The starting design is a 91-residue minibinder that sets its β-sheet against the target, a DUF4362 domain-containing protein from Bacillus weihaiensis. All complexes described here are models, and every binding outcome is a prediction drawn from them, not a measurement.

Target sequence: MNENELSRGVSSDFIPSVEDIVDSHGDIRNLETFFTYLEKVSEKVPETIRVVKYTTEGAPIIHDLAYDGENHIISTIDSTRDEFGQGDISRAICKSIEKEEMVDRTDYSLSGCDVVEHDRLILVEWE

Starting design: MRILEVKEYKDTVDILFEVNGKKFKKIVSRRFYERILKILEENGGKVEPVKDVLEELAKEAKSPSHLLLEYKGEPYFVEIEKGNIEIKRVQ

Predicted starting complex, target first:
């Protein structure tokens, strides 16, 4: 066993920052930060947020959304801590965040991404 | 209990569902989701004989949780608890 294998426990101990948006099985911390971000995007002000999502198995999936102040949102999904997943970091350049209002919820999704796997649900706001 | 929507991605599946009037959005790793479905398929949708097979899967789950998933048009309730996974057919 080499030294790189001995550091394996440290990389699995992710702790979100106090300002991060955290989705714990549908219980979302700092949801207001997400709405402020949408406001910044509509005003064409550059801004970056981090959305941390936990799988039902307990793994954090880290999704960074970096708006450039113009036409693009850079989306980075870090799944390296998900033992059931592909365990990679994936990046895309996306056009927009789309809002879909329904009777009992509002869905917020990335759209127009050059890597299609990033065209996905970001958050759900239940009524 | 009912499933509202299932959104499948390459690495995860988002399952939106309702239990006892409460609504959930759960993110399930695709491999975990597929292993549960495979166990159900290998046992013809029967939940009683899968108990021993679920023991290995339960060792990899880190926290209590629950979700609702669909197999051949029928909903199944999956309960994850301290190294145990139980699956129950809904109805």
């Amino acid at each position: 066993m080499n030294e790189n294998e001995l550091s394996r426990g440290v990389s699995s101990d992710f702790i979100p920052s106090v300002e991060d948006i955290v989705d714990s099985h549908g219980d979302i911390r700092n949801l207001e930060t997400f709405f402020t971000y949408l406001e910044k995007v509509s005003e064409k002000v550059p801004e970056t947020i981090r959305v941390v999502k936990y799988t039902t198995e307990g793994a954090p999936i880290i999704h960074d959304l970096a708006y450039d102040g113009e036409n693009h949102i850079i989306s980075t999904i870090d799944s390296t801590r998900d033992e059931f997943g592909q365990g990679d970091i994936s990046r895309a350049i996306c056009k927009s965040i789309e809002k879909e209002e329904m009777v009992d919820r509002t869905d917020y999704s990335l759209s127009g991404c050059d890597v299609v796997e990033h065209d996905r649900l970001i958050l759900v706001e239940w009524e | 209990m009912r499933i509202l929507e299932v959104k499948e991605y390459k690495d995860t599946v988002d399952i939106l569902f309702e239990v006892n009037g409460k609504k959930f959005k759960k993110i399930v790793s695709r491999r975990f989701y597929e292993r549960i479905l495979k166990i159900l398929e290998e046992n013809g949708g029967k939940v009683e004989p899968v108990k021993d097979v679920l023991e290995e899967l339960a060792k990899e789950a880190k926290s209590p949780s629950h979700l609702l998933l669909e197999y051949k048009g029928e909903p199944y309730f999956v309960e994850i608890e301290k190294g145990n996974i139980e699956i129950k057919r809904v109805q």

The binder's third strand pairs with the target backbone, Ile27 to target Thr56. To one side, its first two strands cover target Arg105, Leu121 and Trp126. To the other, its helices gather around target Phe84. Each round mutates the parent, meaning the best binder so far.

Round 1 puts phenylalanine in place of both Leu16 and Leu67, and computed binding goes up. On the second strand, Leu16 reached target Arg105 and Trp126; the ring keeps both and adds Leu121 and Val124, plausibly filling this largely nonpolar patch better. Phe67 rests on target Thr56 as the leucine did, and binder Ile80 joins it, while binder Leu4 and Lys7 lose some packing. The credit cannot be split between the mutations, and both pass into the new parent.

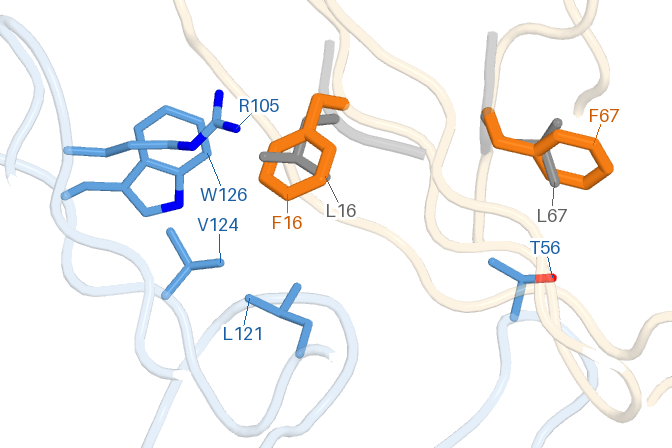
Phenylalanines at 16 and 67 with target Thr56, Arg105, Leu121, Val124 and Trp126; old side chains are gray, new ones orange and target residues blue. These views use one predicted model apiece and draw its polar contacts as dashes; the description keeps to bonds found in a majority of the models.

Round 2, arginine in place of Phe32 and of Glu60, is predicted to destabilize the complex severely. Both helical residues lay against target Phe84, with Phe32 also meeting Glu57. The variant has no reliable placement, perhaps because two long cations make a poor seat for an aromatic ring.

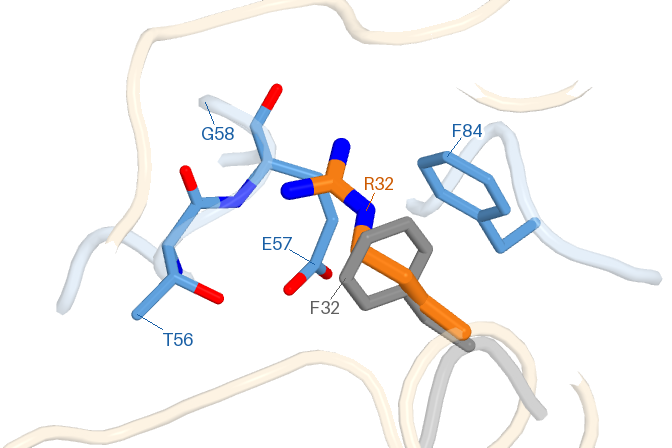
Arginine at 32, overlaid on the parent's pose, with target Glu57 and Phe84.

With arginine in place of Lys7 and proline in place of Glu60, round 3 underperforms badly in silico. No convincing binding mode emerges. Arginine retains the positive charge that Lys7 held near target Arg105, while proline removes a backbone NH and may distort the helix beside target Phe84.

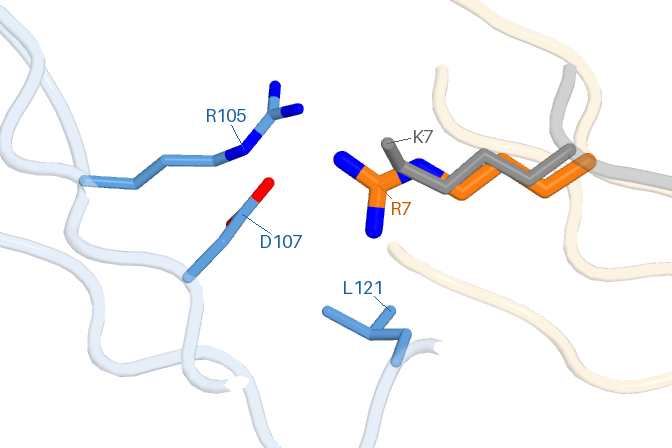
Arginine at 7, overlaid on the parent's pose, with target Arg105, Asp107 and Leu121.

Round 4 tries serine in place of Pro64, which is predicted to improve binding. The proline had no lasting contact, and the serine only grazes target His25. Next door, however, binder Ser63 gains hydrogen bonds to the backbone of target Thr56 and Gly58. Releasing the proline's constraint may let this loop settle closer. Ser64 is carried forward.

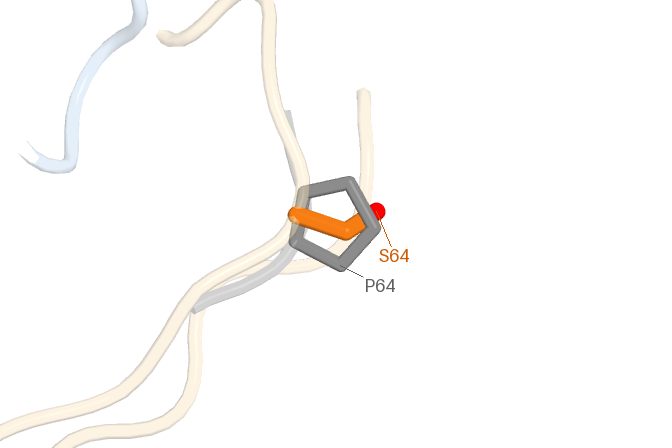
Serine in place of proline at binder position 64.

In round 5, asparagine in place of Asp11 and alanine in place of Ile27 are predicted to diminish binding sharply. The parent's Asp11 hydrogen-bonds to target Ser79, and Ile27 packs against target Lys53 and Thr55 at the strand pairing. The model can no longer place the binder with confidence. Alanine offers less bulk and favors strands less, a plausible cause, though the lost loop charge may contribute.

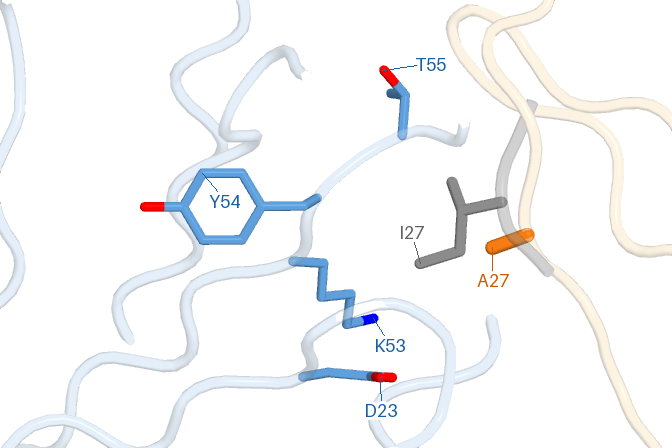
Alanine at 27, overlaid on the parent's pose, with target Asp23, Lys53, Tyr54 and Thr55.

Round 6 brings histidine in place of Ser65 and serine in place of Ile80, and computed binding goes down steeply. Both original residues touched target Thr56 from neighboring strands, and Ser65 also met His25. The docking becomes uncertain; histidine may crowd the threonine while serine withdraws its nonpolar cover.

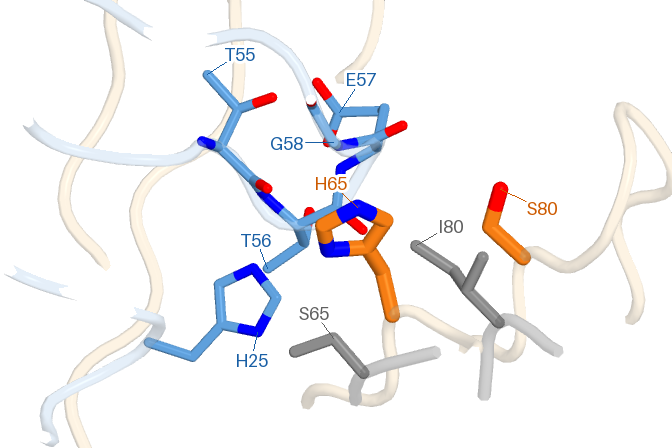
Histidine at 65 and serine at 80, overlaid on the parent's pose, with target His25, Thr56 and Gly58.

Leucine in place of Phe16 and aspartate in place of Ser63, in round 7, are predicted to impair binding greatly. Leucine keeps most of the ring's partners but loses target Leu121. Aspartate still touches target Gly58 but forms neither of the serine's hydrogen bonds, perhaps because a carboxylate cannot donate to backbone carbonyls. Binder Lys25 also ends up near the like-charged target Lys53.

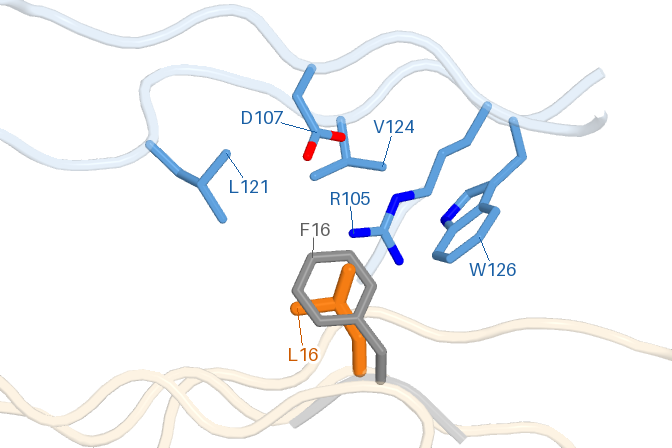
Leucine at 16 with target Arg105, Leu121, Val124 and Trp126.

Round 8 has arginine in place of Lys25 and phenylalanine in place of Leu57, and computed binding is essentially unchanged. Arginine preserves the salt bridge to target Asp23 and the contact with Val124, giving up Leu121. Phenylalanine meets target Phe84 as leucine did. Similar chemistry seems to do similar work, and the parent stays.

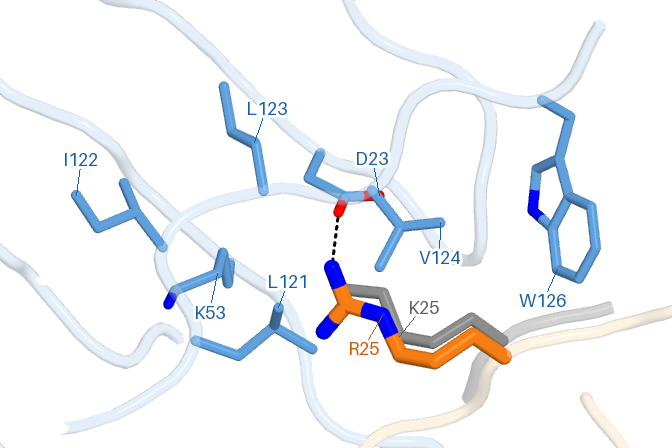
Arginine at 25 with target Asp23, Lys53, Leu121 and Val124.

Round 9, serine in place of Glu5 and glutamate in place of Lys82, is predicted to destabilize the complex strongly. The first strand's salt bridge to target Arg105 dwindles to a faint touch. Position 82 loses a marginal contact with target Arg8, and binder Ser63 lets go of target Gly58. The missing charge pair is a likely contributor.

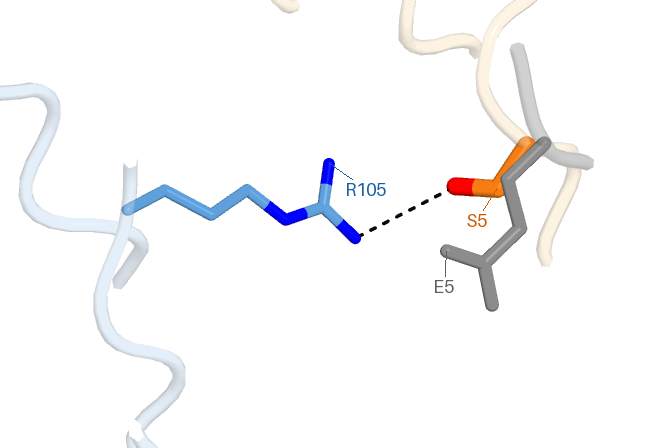
Serine at 5 with target Arg105.

Round 10 combines serine in place of Glu5 with asparagine in place of Phe16 and falls far short of the parent in silico. Ser5 makes no lasting contact. Asn16 only brushes target Arg105 and abandons Leu121, Val124 and Trp126. Small polar side chains appear unable to supply either the countercharge or the cover this patch takes.

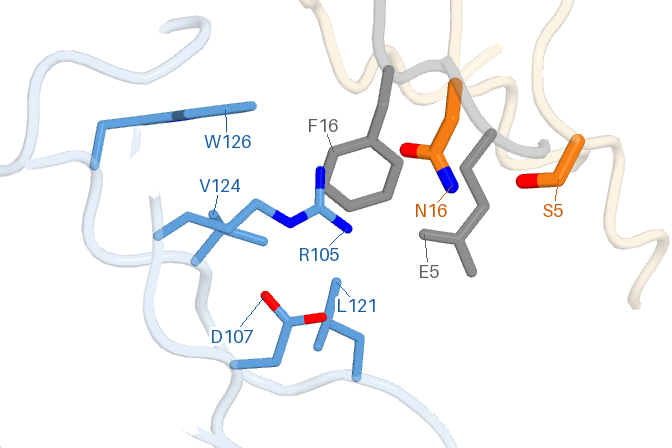
Serine at 5 and asparagine at 16 with target Arg105, Leu121, Val124 and Trp126.

For round 11, isoleucine in place of Val28 and aspartate in place of Lys62, the prediction is greatly diminished binding. Val28 was only in light contact with target Thr56 and Glu57. Lys62 made a backbone hydrogen bond to target Glu57 and a salt bridge to Glu83. No dependable pose is found, as might be expected from an acid facing two glutamates.

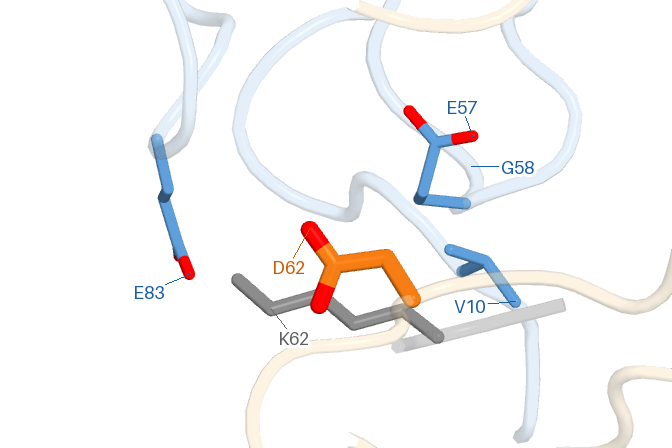
Aspartate at 62, overlaid on the parent's pose, with target Glu57, Gly58 and Glu83.

Round 12 tests histidine in place of Ser63 alone, and computed binding drops a long way. The hydrogen bonds to target Thr56 and Gly58 vanish. Histidine turns up at a different site, against target Glu101 and Met102, with a backbone bond to Val103. This suggests that the ring does not fit where the small hydroxyl did.

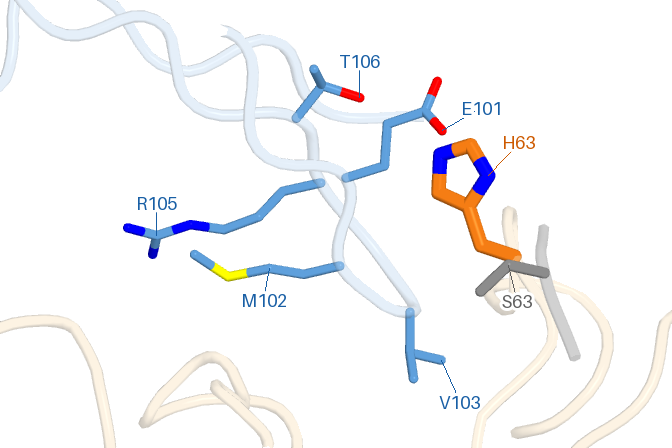
Histidine at 63, with the parent overlaid on the new pose, near target Glu101, Met102 and Val103.

Glutamate in place of Phe32 and tryptophan in place of Phe67 make round 13, which is predicted to impair binding severely. The binder's position is left unresolved. Glutamate removes a ring from target Phe84 and brings negative charge toward Glu57, while tryptophan may be too large beside target Thr56. Neither charge has been favored at 32, though both were tried with a second mutation.

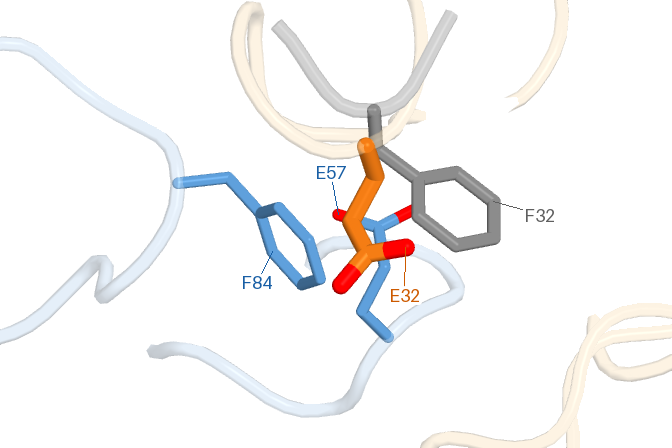
Glutamate at 32, overlaid on the parent's pose, with target Glu57 and Phe84.

Round 14 pairs leucine in place of Phe16 with proline in place of Glu60 and underperforms heavily in silico. It yields no trustworthy complex. Less cover for the target's Leu121 patch and a strained helix beside target Phe84 could each be responsible.

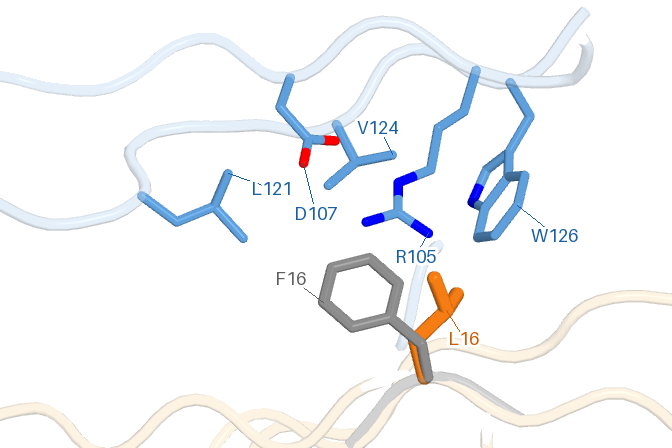
Leucine at 16, overlaid on the parent's pose, with target Arg105, Leu121, Val124 and Trp126.

In round 15, arginine in place of Lys62 and threonine in place of Ser63 send computed binding far down. The binder shifts, both positions lose their hold on the target, and binder Thr12 loses its hydrogen bond to target Arg120. Charge and hydroxyl are conserved, so the loop's exact shape may matter too.

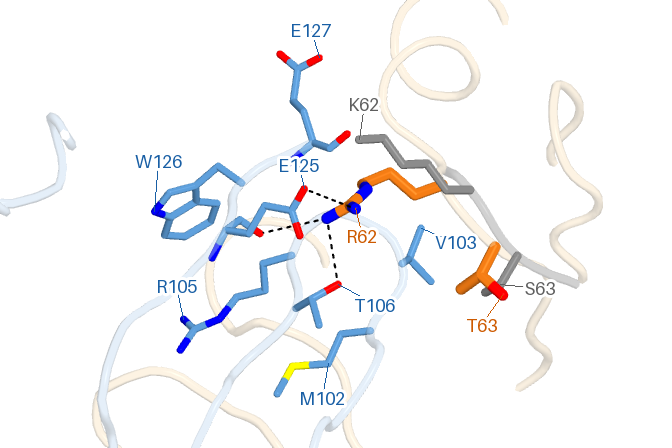
Arginine at 62 and threonine at 63, with the parent overlaid on the new pose, near target Met102, Arg105 and Trp126.

Round 16, histidine in place of Lys25 and proline in place of Lys82, is predicted to boost binding. Histidine stays against target Val124 but gives up the Asp23 salt bridge and the Leu121 contact. Proline drops the lysine's slight touch on target Arg8. These contacts do not explain the gain, although proline might stiffen its loop. Both mutations enter the parent.

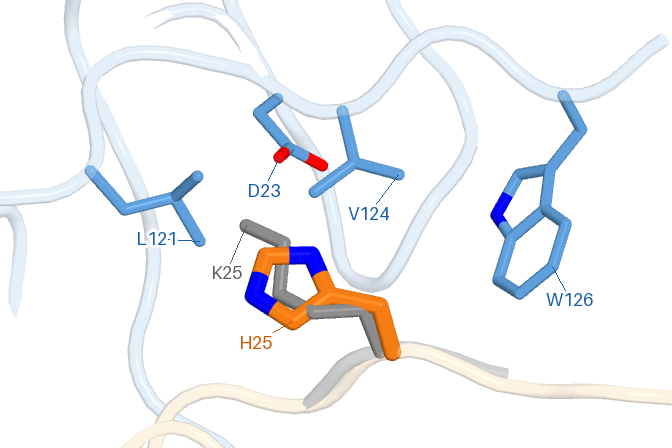
Histidine at 25 with target Asp23, Leu121, Val124 and Trp126.

Round 17 puts lysine in place of both Asp14 and Ser29, which is predicted to destabilize the complex markedly. Asp14 lay against target Leu121, and Ser29 hydrogen-bonded to target Asp82 and, through its backbone, to Glu57. The variant finds no well-defined pose. Despite the nearby acids, lysine may be too long for the serine's spot.

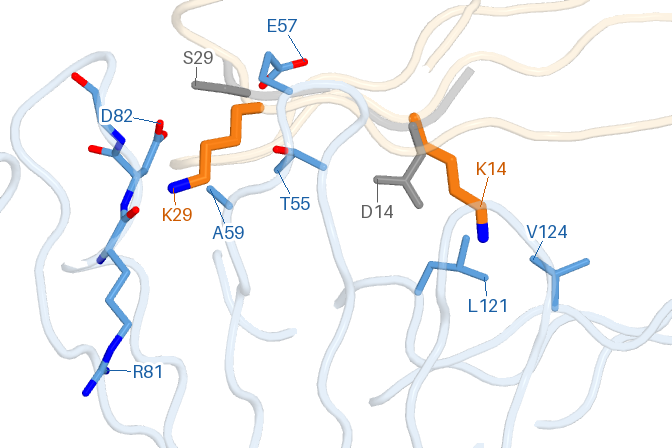
Lysines at 14 and 29, overlaid on the parent's pose, with target Glu57, Asp82 and Leu121.

The best design is the one from round 16, carrying Phe16, His25, Ser64, Phe67 and Pro82. It far outperforms the start in silico, and its interface is modeled with confidence.

Final design: MRILEVKEYKDTVDIFFEVNGKKFHKIVSRRFYERILKILEENGGKVEPVKDVLEELAKEAKSSSHFLLEYKGEPYFVEIEPGNIEIKRVQ

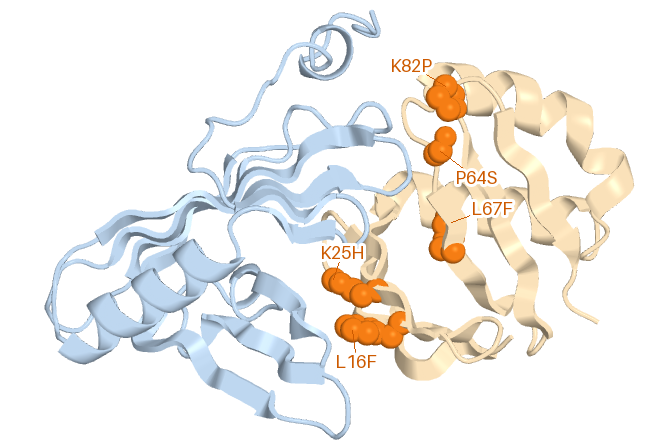
The final complex, with the target pale blue, the binder pale orange and side chains that differ from the start as orange spheres.

Most rounds change two residues, so preferences at single positions are largely inferred. The predictions favor a binder that pairs its third strand with target Thr56 and Glu57, with a bulky nonpolar residue at 27 and a small hydrogen-bonding one at 29. They favor phenylalanine at 16 over target Leu121, Val124 and Trp126, and Glu5 opposite target Arg105. Target Thr56 suits a surround of binder Ser65, Phe67 and Ile80, and target Phe84 suits Phe32 with leucine or phenylalanine at 57. Position 25 does not need a salt bridge.

In the loop, the predictions favor Lys62 facing target Glu83, followed by serines at 63 and 64, although the Ser63 hydrogen bonds are not among the final model's steady contacts. They disfavor larger residues at 63, charge at 32, proline in the helix at 60, and smaller side chains at 16, 27 and 80.